Biochemist: The target is 2,3-bisphosphoglycerate-dependent phosphoglycerate mutase from Alphaproteobacteria.

Target sequence: MRRLLLLRHAKSEHPAGTADHDRPLNPRGQEAAPRMGAYLAEAGLRPDYVLVSSARRTLETWEGARGPLGGNPGETAHALYEAMAPQILDVIQGAPDNAGTLLVVGHNPGLQDFAVEIVGHGKKADRKRLATQFPTAALAVIDFEAESWSGIAWGTGTLERFVKPKDLDPDADLD

Starting binder: SPVYDYLQGYNQAEQKRDLKKIEAILQRQIAIVKRSGADEEGKEEFYKGVMRTLSYYYDELGI

Folding the sequences together gives this model.
């Protein structure tokens, strides 16, 4: 069994004169990232391998989350920046086969599109929530019976859970 | 500004629907560009620009 964790970067801002790639987290995003990291640790969702888009907002999200998870800085994957769903699949299929739990930190719409297309099973309510909205700092947990990452395919994932930051702290919904 | 007030009248569902429609149109344009005779550098720049634009609006709308 292989476990995929999909994390959308936390809320960002756009300071004047800043290129898109360099947009930082805003204060709410800076608070949400460690909250999601604490949840991952408490839930036992510890990645063996981490792929992070090169954008500043995705790097800052993982930096904020990783402390309770052993502090692994992850591997920067520029191919995840501005990626469509097929490109996200290509990146994941290249992940080390000795990684039982893989985390990807990425962007919408590609991340949500990928999650919707790779999931073929799971609770109806969770799949509907995922298809309706994948907000910033939200987490999808997807299980595969594949023998390798190169062997995962569209429609073969089981959505084990879908967690929004609001699910963890209703008072943190400041979007 | 009357224009600003008018635009603030759009609900979140309408904004989300419009962005999904725009995404679908742009994805069809990406497919057309991929099949065209344009060089690979030009094709890559086009699709990356589309995805960057969509990502920005999804970030701004909180969806």
């Amino acid at each position: 069994m292989r476990r995929l964790l999909l994390l959308r970067h936390a809320k960002s801002e756009h300071p004047a004169g800043t290129a898109d790639h360099d947009r930082p987290l805003n204060p709410r995003g800076q608070e949400a990232a460690p909250r999601m990291g604490a949840y991952l640790a408490e839930a036992g969702l510890r990645p063996d391998y981490v792929l992070v888009s090169s954008a500043r907002r995705t790097l800052e999200t993982w930096e904020g989350a990783r402390g309770p998870l052993g502090g692994n800085p992850g591997e920067t994957a520029h191919a995840l920046y501005e990626a469509m769903a097929p490109q996200i699949l290509d990146v994941i299929q290249g992940a080390p086969d000795n990684a039982g739990t893989l985390l990807v930190v990425g962007h919408n719409p590609g991340l949500q599109d990928f999650a919707v297309e790779i999931v073929g099973h799971g609770k109806k309510a969770d799949r509907k929530r995922l298809a309706t909205q994948f907000p910033t700092a939200a987490l999808a947990v997807i299980d595969f019976e594949a023998e390798s990452w190169s062997g995962i395919a569209w429609g073969t994932g089981t959505l084990e859970r879908f967690v929004k930051p609001k699910d963890l702290d209703p008072d943190a919904d400041l979007d | 500004s009357p224009v600003y007030d008018y635009l603030q009248g759009y609900n979140q569902a309408e904004q989300k629907r419009d962005l999904k429609k725009i995404e679908a149109i742009l994805q069809r344009q990406i497919a057309i560009v991929k099949r065209s005779g344009a060089d690979e550098e030009g094709k890559e720049e086009f699709y990356k620009g589309v995805m960057r634009t969509l990502s920005y609006y999804y970030d701004e709308l909180g969806i």

Structural biologist: All the structures and outcomes here are computed predictions, untested by experiment.

Biochemist: What's the effect on binding of the binder edits M51->Q, R52->Y and Y56->Q?

Structural biologist: Negative, and the predicted drop is large. On the binder's third helix, M51 nestles against target E82, M84 and P109, R52 forms a salt bridge with target E82, and Y56 hydrogen-bonds to target H14. The variant has no reliable bound arrangement. Losing a greasy contact and a charge pair could explain that, but no single edit can be blamed.

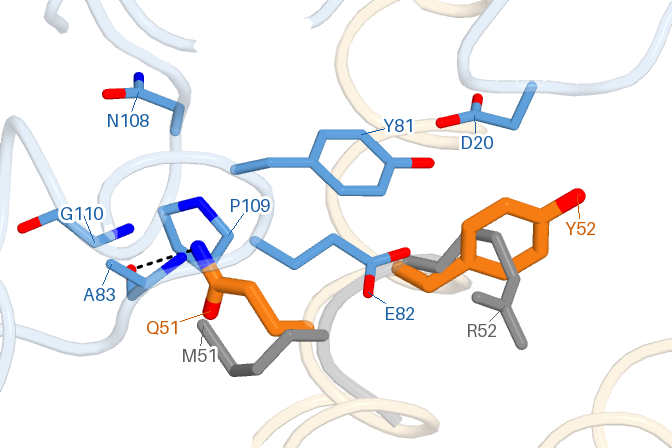
M51->Q and R52->Y, with old side chains gray, new ones orange, and target residues including D20, E82 and P109 blue. These views use one predicted model apiece and draw its polar contacts as dashes; the description keeps to bonds found in a majority of the models.

Biochemist: Should I expect S55->R to boost binding?

Structural biologist: No, expect a steep decline. The binder's small S55 hydrogen-bonds to the backbone of target N108, and with arginine the binder can't be placed with confidence. The long, positive side chain probably lacks room, and target R57 nearby may repel it.

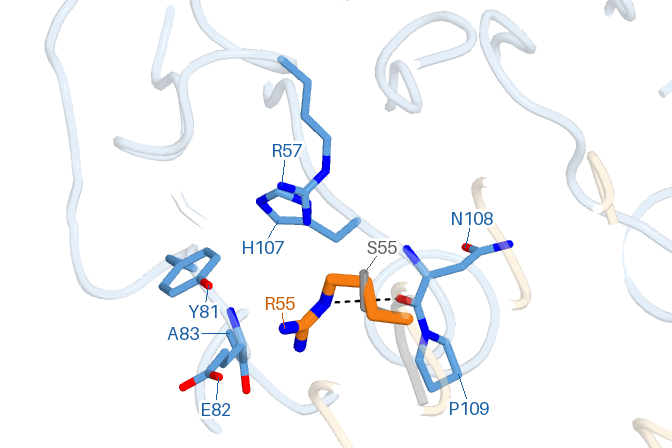
S55->R beside target R57, H107 and N108.

Biochemist: True or false: Y47->R would outperform the starting binder.

Structural biologist: True, by a wide predicted margin, so it becomes the baseline. The tyrosine rests against target M84. Arginine keeps that contact, reaches target Q87 and hydrogen-bonds to the backbone of target E82. It seems to suit this spot by combining a hydrocarbon stem with a tip that donates hydrogen bonds.

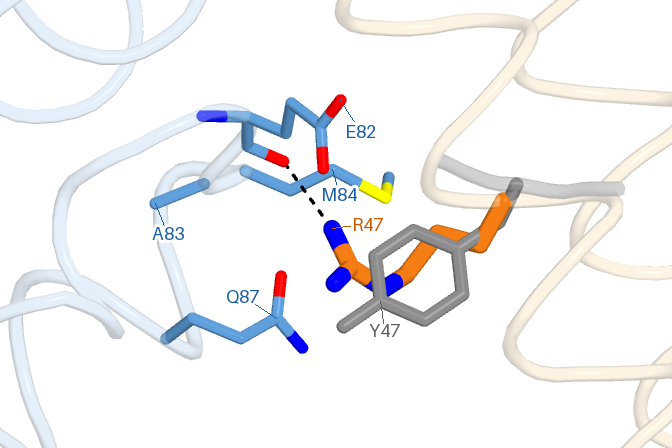
Y47->R with target E82, M84 and Q87.

Biochemist: What's D59->G likely to do to binding?

Structural biologist: Likely diminish it, severely by the prediction. Binder D59 forms salt bridges with target R8, R23 and R57 and a hydrogen bond with target H9. Glycine offers this positive pocket no carboxylate, which probably explains why no convincing complex emerges.

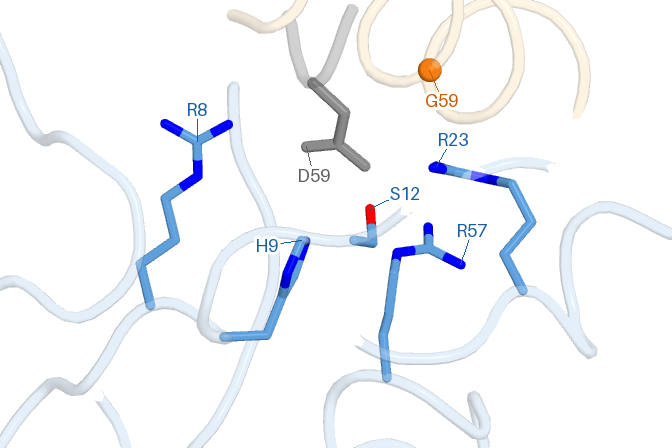
D59->G, laid onto the earlier design's pose, among target R8, H9, R23 and R57.

Biochemist: Give a verdict on K16->I: tighter, looser or the same?

Structural biologist: Tighter, as modelled, and it joins the baseline. K16, on the binder's second helix, has no lasting target contact, whereas isoleucine leans against target Q133. A compact, branched side chain may settle there more readily than flexible lysine. Hydrogen bonds also appear from binder Y56 to target H14 and from the backbone of binder E60 to target K11.

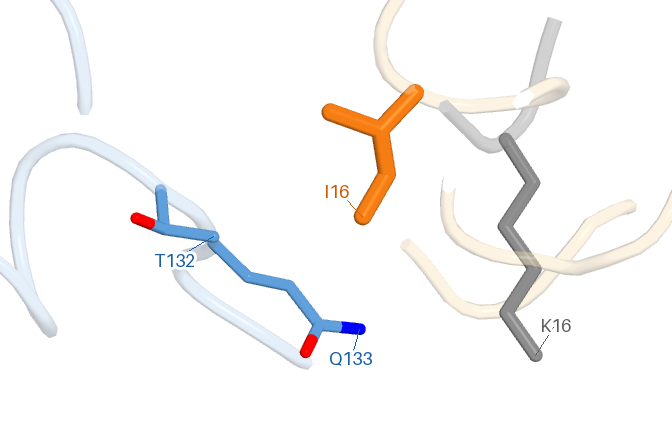
K16->I near target T132 and Q133, with the old binder laid onto the new pose.

Biochemist: What's the effect of D59->Q?

Structural biologist: Negative, with a large predicted loss. Glutamine can hydrogen-bond but can't replace the salt bridges to target R8, R23 and R57, and the binder's placement becomes uncertain. Polarity alone apparently doesn't satisfy this pocket.

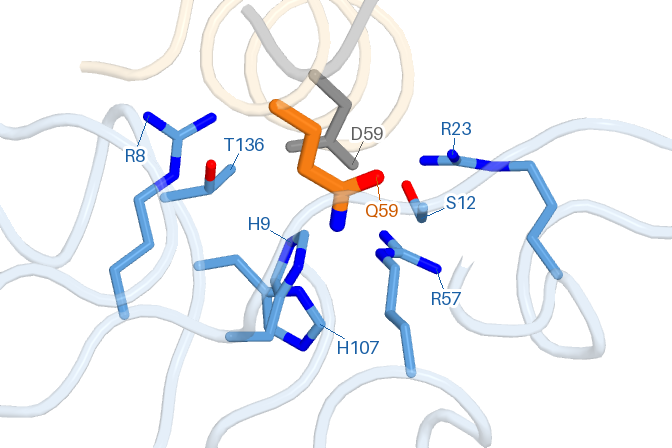
D59->Q, laid onto the earlier design's pose, with target R8, H9, R23 and R57.

Biochemist: Should I expect a boost from M51->K?

Structural biologist: No, expect a sharp decline. Methionine lies against target E82, M84 and P109, while the lysine variant finds no dependable fit. The side chains are similar in length, so the likely cost is burying a charge against target M84 and P109, even with an acid nearby.

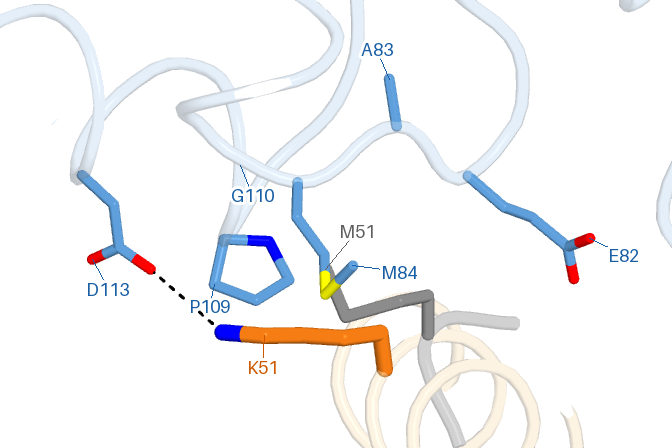
M51->K beside target E82, M84 and P109.

Biochemist: True or false: M51->N, Y56->W and I63->M together would beat the baseline.

Structural biologist: False, they're predicted to fall far short. Binder N51 gains a hydrogen bond to the backbone of target A83 but loses touch with target P109. Binder W56 keeps tyrosine's contacts with target H14 and R23, and M63 keeps its backbone bond to target R8. Elsewhere, binder I16 leaves target Q133. I suspect the shorter, polar residue at 51, though the edits aren't separated.

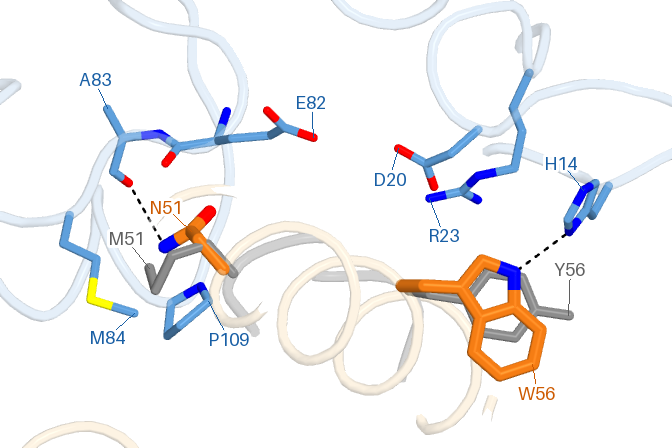
M51->N and Y56->W with target H14, R23, A83, M84 and P109.

Biochemist: What are K20->R, T53->S and Y56->P likely to do?

Structural biologist: Likely diminish binding greatly; the prediction gives no trustworthy complex. In the baseline, binder K20 only grazes target Q112, A131 and T132, binder T53 has no steady partner, and Y56 meets target H14 and R23. Proline lacks the backbone NH that a helix needs, so it may distort the main binding helix, although the other edits could contribute.

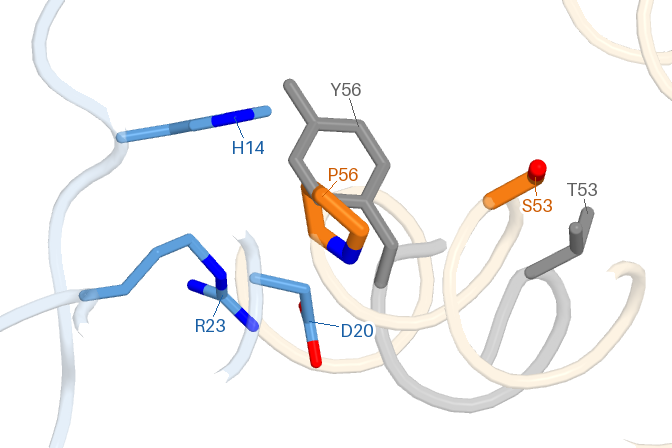
Y56->P and T53->S with target H14, D20 and R23.

Biochemist: Your verdict on I16->S: tighter, looser or the same?

Structural biologist: Looser, as computed. Serine trades isoleucine's contact with target Q133 for a hydrogen bond to the backbone of target T132. That bond must compete with water and may be worth less than the packing it replaces. I16 stays.

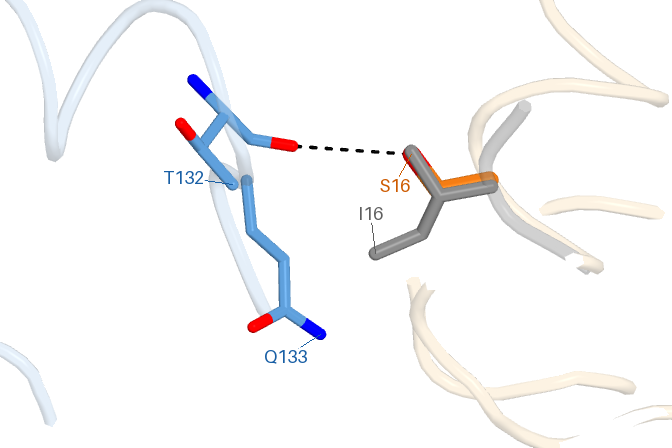
I16->S next to target T132 and Q133.

Biochemist: What's the effect of E23->Q with Q27->Y?

Structural biologist: Positive, the prediction says, and both enter the baseline. Binder E23 sits near target D113, negative beside negative. Glutamine hydrogen-bonds to it instead and still touches target P109. Binder Y27, like the glutamine it replaces, contacts target M84 and bonds to D113. Binder K20 also gains a bond to the backbone of target T132, while binder E60 loses its bond to target K11. Relief of repulsion is a plausible reason, but the credit belongs to the pair.

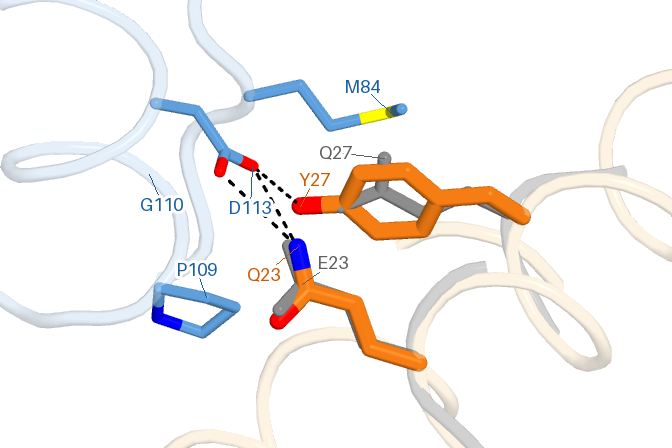
E23->Q and Q27->Y with target M84, P109 and D113.

Biochemist: Should I expect K48->G plus D59->G to boost binding?

Structural biologist: No, expect a major decline. Binder position 48 nearly loses contact with target E82. Position 59 keeps its backbone bond to target K11 but gives up the salt bridges and the bond to target H9. Binder I16 and K20 lose contacts too. D59->G is very damaging alone, and the glycines may also loosen the helix.

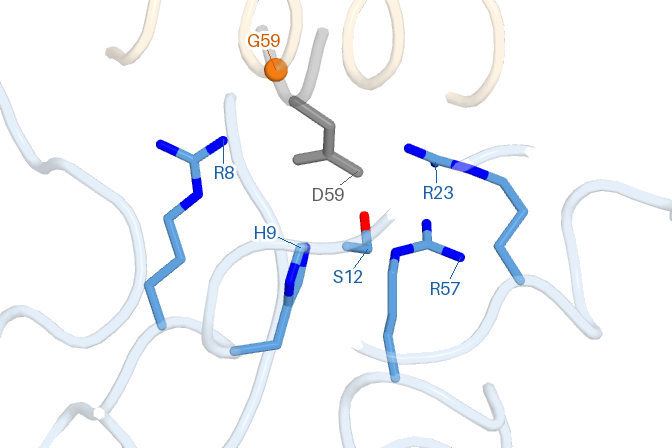
D59->G among target R8, H9, R23 and R57.

Biochemist: True or false: L54->K would outperform the baseline.

Structural biologist: False, it's expected to underperform badly. Binder L54 sits against the nonpolar ring of target P109, and with lysine there's no well-defined docking. That ring offers nothing to offset a charge, which is probably the trouble.

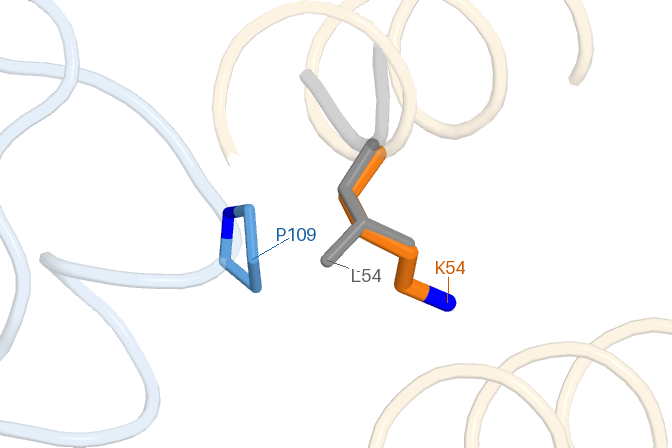
L54->K beside target P109.

Biochemist: What are Y27->K, R47->Y and M51->V likely to do?

Structural biologist: Likely diminish binding, by a large computed margin. Binder K27 makes a salt bridge with target D113, but Y47 bonds to the target backbone at M84 instead of E82, and V51 no longer reaches target P109. Binder I30 also parts from target M84. Undoing the favorable arginine and shortening position 51 may outweigh the new charge pair.

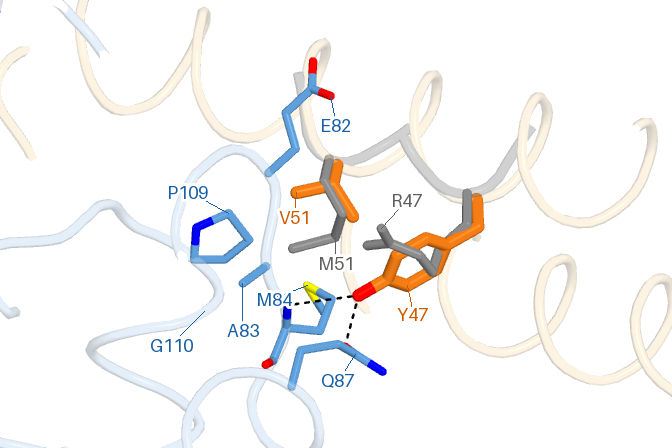
M51->V and R47->Y with target E82, M84, Q87 and P109.

Biochemist: A verdict on Q23->N, R47->A and L54->Y: tighter, looser or the same?

Structural biologist: Much looser, as modelled. The shorter binder N23 loses the bond to target D113. Binder A47 merely brushes target M84, giving up the bonds to target E82 and Q87, while Y54 still meets target P109. Lost reach at 23 and 47 is a reasonable explanation, though tyrosine's bulk could matter too.

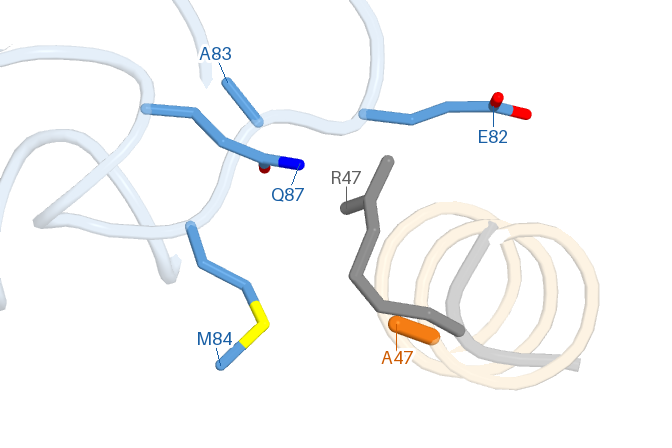
R47->A with target E82, M84 and Q87.

Biochemist: What's the effect of Y4->L, Y10->L and D39->S?

Structural biologist: Positive in the prediction, so all three carry forward. Position 4 is in the binder's first helix and the others are in loops, and none steadily touches the target before or after. Elsewhere, binder S55 gains a hydrogen bond to target R57, binder E60 regains its backbone bond to target K11, and binder I63 meets target Q133. The effect may be indirect; contacts at the edited sites don't explain it.

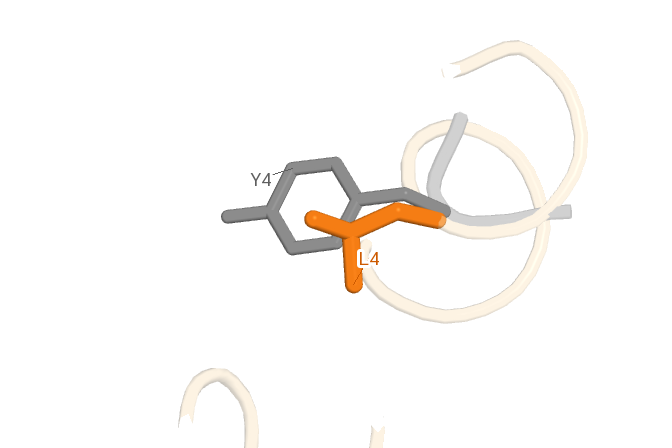
Y4->L, with no target residue close enough to draw.

Biochemist: Should I expect a boost from Y56->T with I63->V?

Structural biologist: No, expect essentially no change, and the baseline stands. Binder T56 loses the bond to target H14 and only skims target D20 and R23. Binder V63 keeps its backbone bond to target R8 but drops target N108 and Q133, and binder S55 loses its bonds to target R57 and N108. The contacts don't explain why this costs so little.

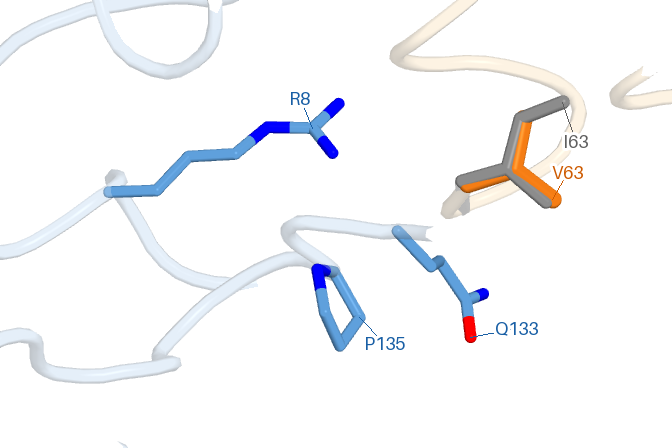
I63->V near target R8, Q133 and P135.

Biochemist: Which design comes out best overall?

Structural biologist: The one carrying Y4->L, Y10->L, K16->I, E23->Q, Q27->Y, D39->S and Y47->R. It's predicted to bind far better than the start, with a confidently modelled interface.

Final binder: SPVLDYLQGLNQAEQIRDLKKIQAILYRQIAIVKRSGASEEGKEEFRKGVMRTLSYYYDELGI

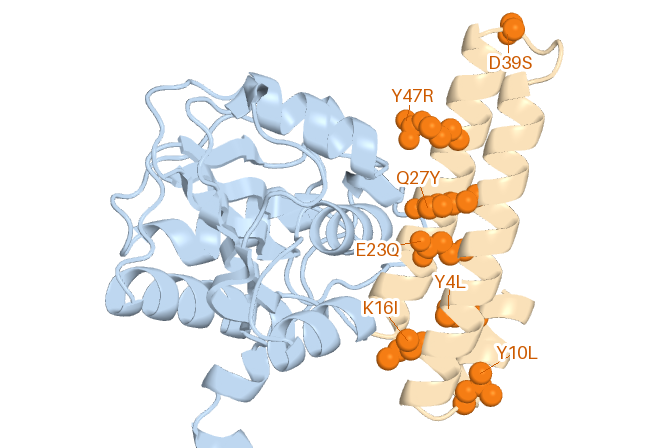
The final complex, with the target pale blue, the binder pale orange, and side chains that differ from the start as orange spheres.

Biochemist: So what does this target want from a binder?

Structural biologist: The predictions favor an interface built on the binder's third helix. It needs aspartate at 59 for the pocket of target R8, R23 and R57, nonpolar M51 and L54 for the patch around target M84 and P109, and arginine at 47 to reach target E82 and Q87. Small serine suits position 55. On the second helix, they favor isoleucine at 16 against target Q133, and the neutral pair Q23 and Y27 facing target D113.

They argue against removing the charge at binder position 59, putting lysine at 51 or 54, or putting arginine at 55. Shorter side chains at 47 or 51 and proline in the binding helix also look risky, though they appear only alongside other edits. Positions 56 and 63 seem more forgiving, at least of threonine and valine together.